Target, a flavodoxin family protein from Bacillaceae: MKVARILTCNKVIVLYSLKGNTRGMLDEINLNNYDFIDISKCENLNLTQYETVLIGTSTYGRGVPPKPFFKFKNELLKLNNKKIGLFGSGNSHYEHYCGALDLLEELLNENNEILFKYKFESYPNKRAKEEFYKLMKEWCDD
Starting binder, a 66-residue minibinder: QDELFDAFLEQLKGFSSGGFSYTDKELEQYVDFLAVIFERRGLPRHARRLRRRRRRIRARRRRRRR

Here is the predicted structure of the unmutated complex.
């Protein structure tokens, strides 16, 4: 038996995953303690209540972040003293492999703690999922 | 460095001319995003060039009206 708390989610996953590659990294992760935001579908974005913000995004083209991250630039800039995890898929044959993650790190690292930046190729294989699971246990568990 | 900045500028030209379907509003948002990035990296000259480009995109949007 557990006692429910009124303020239970201080962690959020913000995801952009058009082809499902970045979403697939979460298949084996227990998400019960996370709010979930599909940034491609939200009309507004407010992340200030969260202590931990994981941002998962694929990089398309030549290192360009998906459009919602441009749209919500100011909402991202409001993040202060947060713990930030970055992860996402890319294609190493293109310039600026997973460049969206590098640009998001530059946007956020001045006022926040970047816990990790995990890049992986295409759909995550078993090793990538295991490595990401370990990062989540090390940095994102209470 | 100017090489990284030139690479992003070439990507912006490509968005307008071909392979990516960005509206002028989306291009303005992208340019604004990059200007913040270059300011944060201590490259204010690059950020100013991006802001000038943003003004040109905004002027084009006004002419096209929605």

Flavodoxins are small electron-transfer proteins that carry a flavin cofactor. The site here combined two of the target's helices (Lys67 to Leu77 and Gly99 to Leu108) with nearby loops, including Tyr60 to Pro65 and Glu95 to His96. It offered greasy residues such as Phe70, Leu103 and Leu107, ringed by charge: basic Arg62, Lys67 and Lys73, acidic Glu95, Glu106 and Glu110. The binder met it with its first two helices and the loop between them; a third, arginine-rich helix followed.

No binding was measured for any design here; structures and effects alike were computed. Each mutant was compared with the parent sequence, meaning the best design so far.

## Mutant 1: positions 3, 7, 11 and 30

The edits were glutamate 3 to serine, alanine 7 to aspartate, glutamine 11 to glutamate and tyrosine 30 to methionine. Residues 3 and 7 had touched nothing steadily. Gln11 lay against target Arg62 and hydrogen-bonded to its backbone, while Tyr30 covered target Val64 and Phe70.

Together, the edits appeared beneficial to predicted binding, and this mutant became the parent sequence. Asp7 hydrogen-bonded to target His96, though close to the like charge of Glu95. Glu11 stayed against Arg62, where an acid plausibly suits a basic neighbor. Met30 kept Phe70 only. The four edits can't be ranked individually.

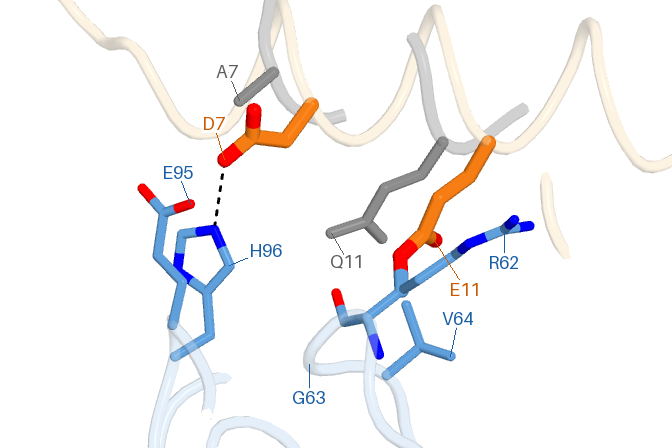
Glutamine 11 to glutamate and alanine 7 to aspartate, old side chains gray and new ones orange, near target Arg62 and His96 in blue. These views use one predicted model apiece and draw its polar contacts as dashes; the text goes by what most predictions agree on, which may be fewer bonds.

## Mutant 2: positions 20, 30, 33 and 41

This mutant combined phenylalanine 20 to tyrosine, methionine 30 to glutamate, phenylalanine 33 to asparagine and arginine 41 to histidine. Phe20 had no steady contact. Met30 covered target Phe70, Phe33 sat among Pro65, Phe69, Phe70, Lys73 and Leu107, and Arg41 paired with Glu106.

One would expect this variant, compared with the parent sequence, to bind the target far more weakly, so the parent stayed. The model could not settle on a reliable complex, leaving no new contacts to read. A likely factor was putting polar side chains at 30 and 33, against a greasy surface.

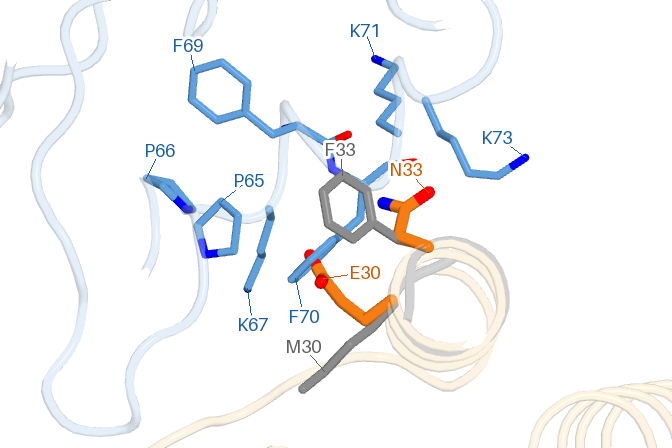
Phenylalanine 33 to asparagine and methionine 30 to glutamate, laid onto the earlier pose, near target Phe69, Phe70 and Lys73.

## Mutant 3: positions 21, 26, 29 and 40

Here the edits were serine 21 to glycine, glutamate 26 to phenylalanine, glutamine 29 to lysine and arginine 40 to serine. Ser21 hydrogen-bonded to target Lys67 through its backbone, and Glu26 formed a salt bridge with the same lysine. Gln29 lay on Phe70 and Lys71. Arg40 bridged to Glu110 and hydrogen-bonded to the backbone of Glu106 and Leu107.

The set was predicted to be strongly unfavorable for binding, and the parent sequence was kept. Again the binder had no trustworthy placement. The loss of charged partners for Lys67 and Glu110 probably contributed, but the edits came as a group.

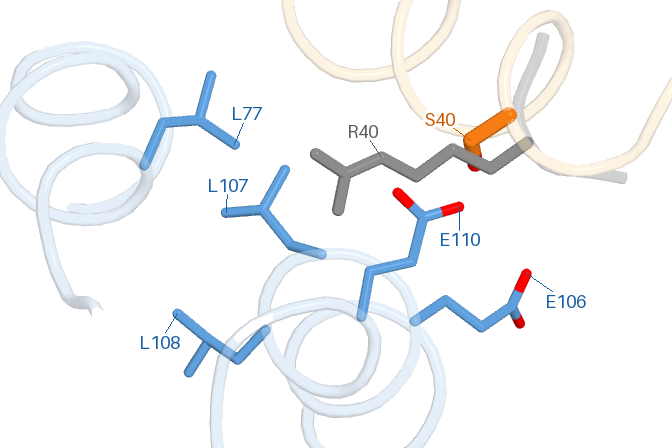
Arginine 40 to serine, laid onto the earlier pose, near target Glu106, Leu107 and Glu110.

## Mutant 4: positions 4, 33, 37 and 40

The edits were leucine 4 to threonine, phenylalanine 33 to tryptophan, isoleucine 37 to methionine and arginine 40 to lysine. Leu4 rested on target His96, Phe33 filled its greasy patch, and Ile37 met Leu103, Glu106 and Leu107. Arg40 held Glu110 and the nearby backbone.

This combination appeared severely detrimental to predicted binding; the parent sequence did not change. No dependable pose emerged. These swaps were milder in character, so the cause is less clear. One possibility is that the larger tryptophan crowded the patch.

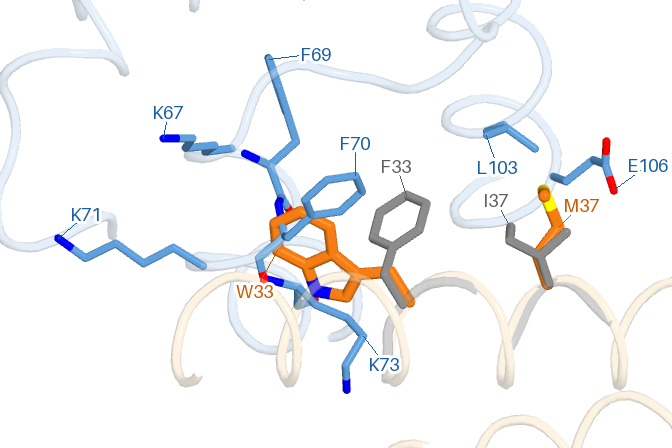
Phenylalanine 33 to tryptophan and isoleucine 37 to methionine, laid onto the earlier pose, near target Phe70, Leu103 and Glu106.

## Mutant 5: position 14

The only edit was glycine 14 to aspartate, in the first helix. Gly14 had made no steady contact with the target.

One would expect this variant to bind the target about as tightly as the parent sequence, which stayed in place. Asp14 did gain a salt bridge with target Arg62, as opposite charges allow. At an exposed spot, such a pair may add little.

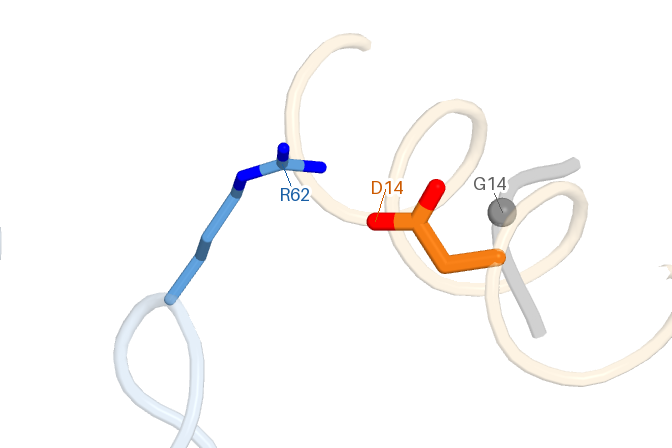
Glycine 14 to aspartate, near target Arg62.

## Mutant 6: positions 8, 14, 22 and 32

Glycine 14 to aspartate returned, joined by phenylalanine 8 to alanine, tyrosine 22 to tryptophan and aspartate 32 to asparagine. Phe8 only grazed target Val64, Tyr22 lay on Lys67, and Asp32 was just within reach of Lys73.

The group was predicted to be favorable for binding and became the new parent sequence. Trp22 covered Phe70 as well as Lys67, which fits its larger aromatic surface. Asn32 rested on Lys73, and Leu4 and Phe5 reached Leu103. Since aspartate 14 alone had made little difference, the gain probably lay with the other edits, singly or jointly.

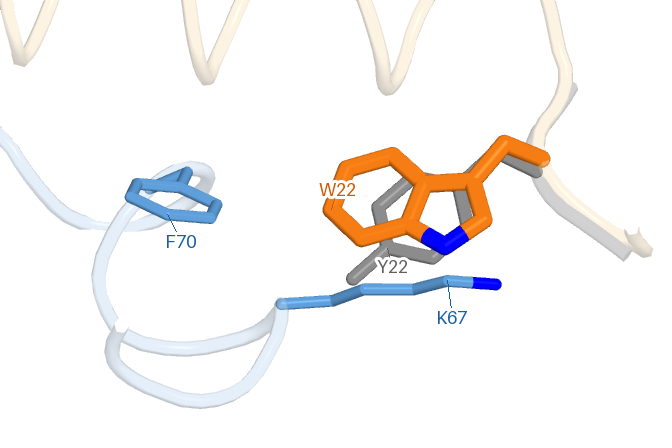
Tyrosine 22 to tryptophan, near target Lys67 and Phe70.

## Mutant 7: positions 40 and 41

Two neighbors changed: arginine 40 to glutamate and arginine 41 to valine. Arg40 had its salt bridge to target Glu110, and Arg41 had one to Glu106.

The pair appeared strongly detrimental to predicted binding, so the parent sequence remained. The complex could not be modelled with confidence. Charge offers a plain explanation: glutamate 40 would face an acidic residue, and valine 41 has no charge to offer Glu106.

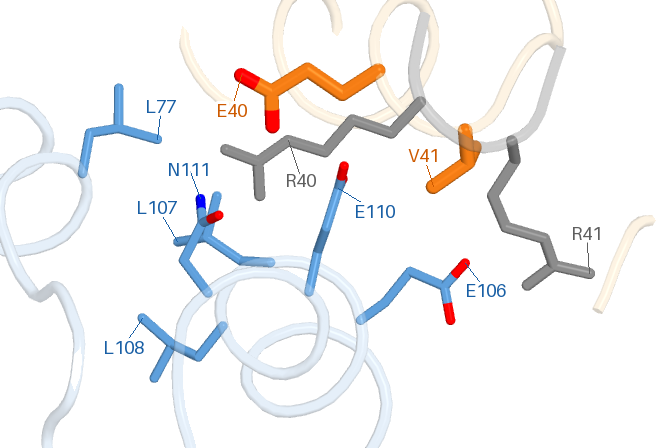
Arginine 40 to glutamate and arginine 41 to valine, laid near target Glu106 and Glu110.

## Mutant 8: position 30

A single edit took methionine 30 to leucine. Met30 had covered target Val64 and Phe70.

One would expect the leucine variant, compared with the parent sequence, to bind the target much more weakly; it was not carried forward. Leu30 kept Phe70 but lost Val64, perhaps because its side chain is shorter. Ser21 and Asn32 also lost their contacts with Lys67 and Lys73. Even so, these changes look small beside the size of the predicted drop.

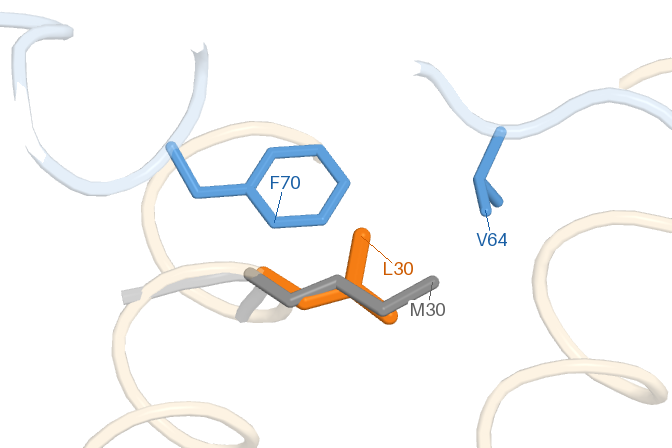
Methionine 30 to leucine, near target Val64 and Phe70.

## Mutant 9: positions 7, 22, 30 and 41

The edits were aspartate 7 to glycine, tryptophan 22 to aspartate, methionine 30 to lysine and arginine 41 to lysine. Asp7 hydrogen-bonded to target His96, Trp22 covered Lys67 and Phe70, Met30 met Val64 and Phe70, and Arg41 paired with Glu106.

The set was predicted to be unfavorable for binding, and the parent sequence held. Lys41 kept the pairing with Glu106, and Asp22 gained a salt bridge with Lys67. Gly7 scarcely met the target, however, and the aromatic cover over Phe70 was gone. Lost nonpolar contact probably outweighed the new charge pair.

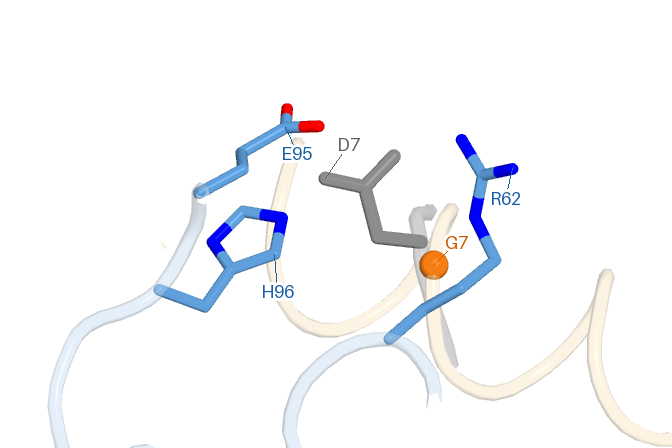
Aspartate 7 to glycine, near target Arg62, Glu95 and His96.

## Mutant 10: position 41

Arginine 41 to isoleucine was tested alone. Arg41 had lain against target Glu106 and formed a salt bridge with it.

This edit appeared severely detrimental to predicted binding, leaving the parent sequence as it was. The binder settled in a different pose, with the backbone of Ile41 hydrogen-bonding to target Arg62. Isoleucine cannot pair with an acid, which may be why the original arrangement was lost.

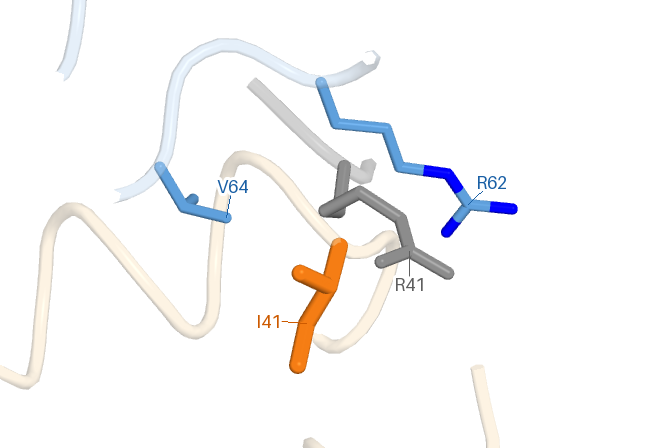
Arginine 41 to isoleucine, with the old binder laid onto the new pose, near target Arg62 and Val64.

## Mutant 11: positions 11 and 40

The edits were glutamate 11 to glutamine and arginine 40 to tyrosine. Glu11 had a salt bridge with target Arg62 and a hydrogen bond to its backbone. Arg40 had its salt bridge to Glu110 and a hydrogen bond to the backbone of Leu107.

One would expect this variant to bind the target far more weakly than the parent sequence, which was retained. Gln11 kept the backbone hydrogen bond, and Tyr40 still lay on Leu107 and Glu110. Both salt bridges had gone, though, as expected when neutral residues replace charged ones.

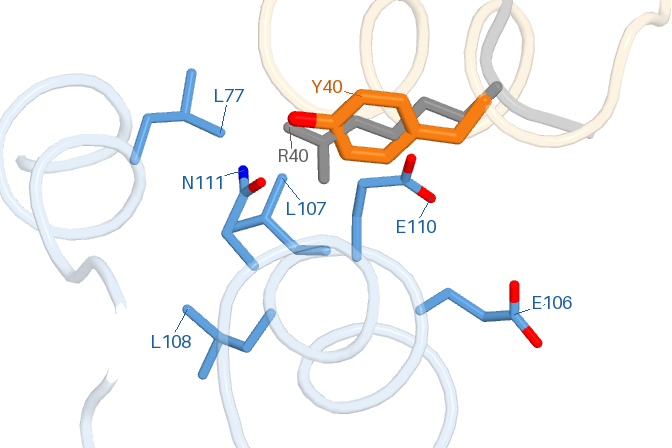
Arginine 40 to tyrosine, near target Leu107 and Glu110.

## Mutant 12: positions 10, 32, 37 and 40

This mutant carried glutamate 10 to histidine, asparagine 32 to threonine, isoleucine 37 to leucine and arginine 40 to alanine. Glu10 merely skimmed target Arg62, Asn32 rested on Lys73, Ile37 met Leu103, Glu106 and Leu107, and Arg40 held Glu110.

The combination was predicted to be highly unfavorable for binding, and the parent sequence stayed. No convincing complex formed. Alanine's small, uncharged side chain could not replace Arg40's salt bridge, a likely part of the problem.

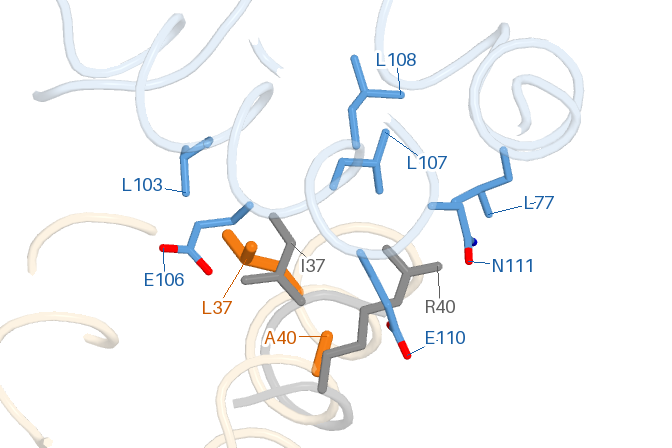
Arginine 40 to alanine and isoleucine 37 to leucine, laid onto the earlier pose, near target Leu103, Leu107 and Glu110.

## Mutant 13: position 51

Arginine 51 to glutamate fell in the third helix, away from the target. Arg51 had made no steady contact with it.

The edit appeared beneficial to predicted binding and joined the parent sequence. Glu51 did not touch the target either, though Phe33 now reached Leu103. The contacts hardly explain the gain; perhaps an acid eased the repulsion within this crowd of arginines.

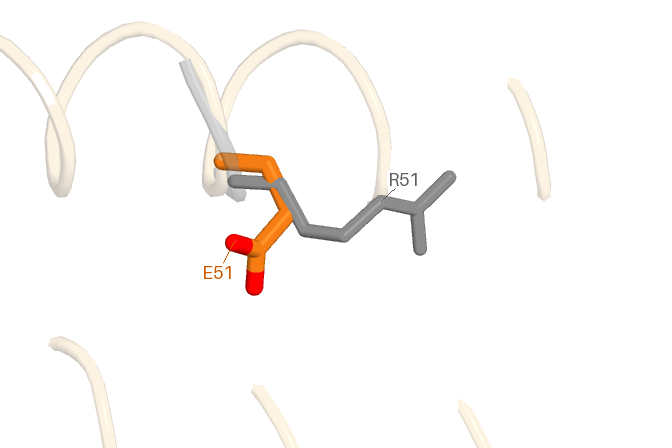
Arginine 51 to glutamate, with no target residue close enough to be drawn.

## Mutant 14: positions 22, 26, 37 and 40

The edits were tryptophan 22 to glutamine, glutamate 26 to glycine, isoleucine 37 to leucine and arginine 40 to asparagine. Trp22 covered target Lys67 and Phe70, Glu26 paired with Lys67, Ile37 met Leu103 and Glu106, and Arg40 paired with Glu110.

One would expect this variant, compared with the parent sequence, to bind the target far more weakly, and it was set aside. The model gave no firm placement. The set removed an aromatic side chain and two charge partners, any of which may have mattered.

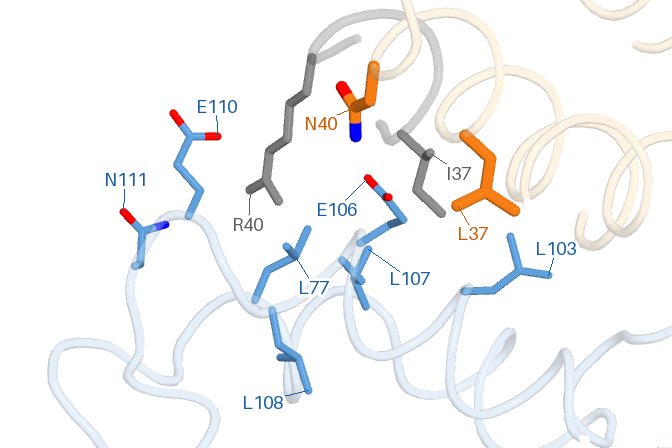
Arginine 40 to asparagine and isoleucine 37 to leucine, laid onto the earlier pose, near target Leu103, Glu106 and Glu110.

## Mutant 15: positions 7 and 21

The edits were aspartate 7 to glutamine and serine 21 to aspartate. Asp7 hydrogen-bonded to target His96 but sat near acidic Glu95. Ser21 hydrogen-bonded to Lys67 through its backbone.

Together they were predicted to be favorable for binding, and the mutant became the parent sequence. Gln7 lay on Arg62 and His96, and Asp21 kept the backbone hydrogen bond. Ser3 gained a hydrogen bond to His96. Removing a negative charge near Glu95 plausibly helped, but the two edits were not separated.

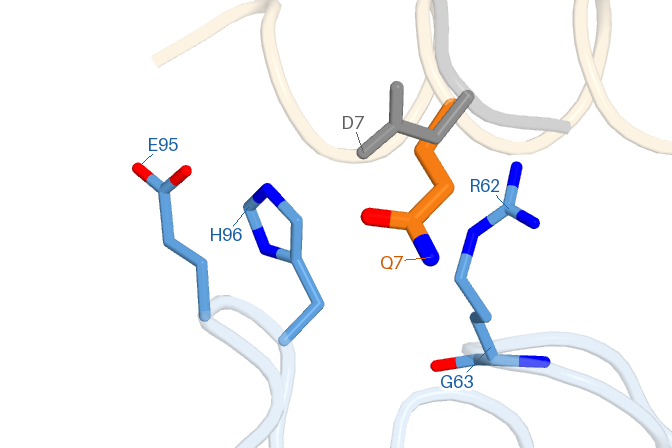
Aspartate 7 to glutamine, near target Arg62, Glu95 and His96.

## Mutant 16: position 5

The last edit was phenylalanine 5 to tyrosine. Phe5 had rested on target Leu103 and Glu106.

This edit appeared inconsequential for predicted binding, so the parent sequence stood. Tyr5 hydrogen-bonded to Glu106, but its packing there and on Leu103 was lost, as was Ser3's backbone hydrogen bond to His96. The added polar group probably traded one kind of contact for another.

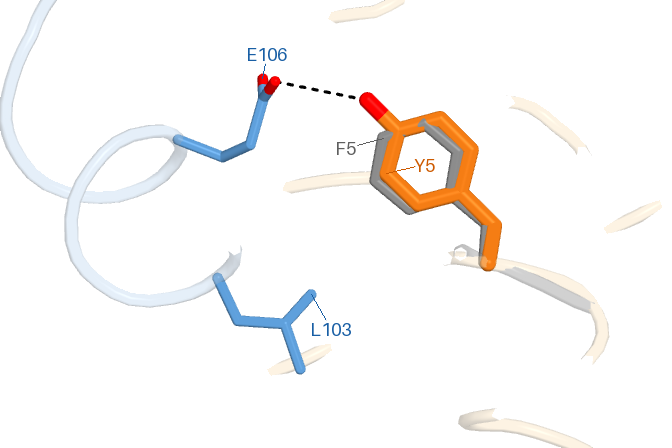
Phenylalanine 5 to tyrosine, near target Leu103 and Glu106.

## The final design

The best design overall was mutant 15, predicted to bind far better than the starting binder: QDSLFDQALEELKDFSSGGFDWTDKELEQMVNFLAVIFERRGLPRHARRLERRRRRIRARRRRRRR

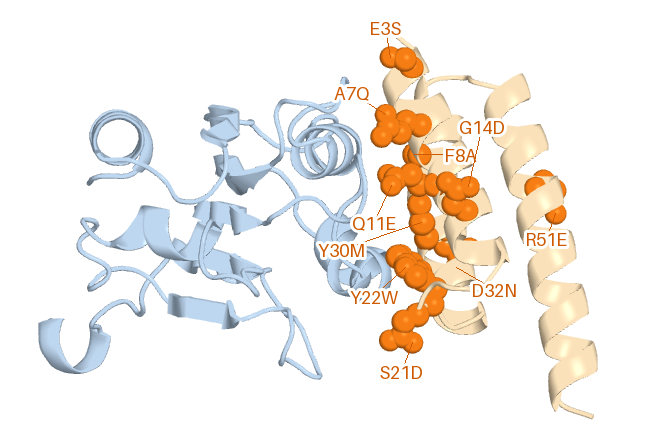
The whole final complex, target pale blue and binder pale orange, with side chains that differ from the start as orange spheres.

## What this target wants from a binder

The predictions favored a greasy center. Phe33, Val36 and Ile37 covered the patch around target Phe70, Leu103 and Leu107, with Phe5 and Met30 alongside. Every set that changed Phe33 or Ile37 failed, though always with other edits. At 30, methionine was favored: leucine alone was much worse, and sets with lysine or glutamate there also fell. Position 22 appeared to want a broad aromatic over Lys67 and Phe70.

Around that center, charge had to match. Arg41 facing Glu106 had the clearest support, since isoleucine alone was very costly. Arg40, facing Glu110, never changed without a large predicted loss, even to lysine, but never changed alone. Acids suited the basic side: Glu26 by Lys67, and Glu11 by Arg62. Asp14 also paired with Arg62, but added little by itself.

Near Glu95 and His96, a neutral polar residue such as Gln7 looked preferable to an acid, with the doubt that it arrived alongside Asp21. The predictions advise against polar side chains in the greasy center, and against acidic or uncharged ones opposite Glu106 and Glu110. They also suggest looking beyond the interface, as position 51 showed.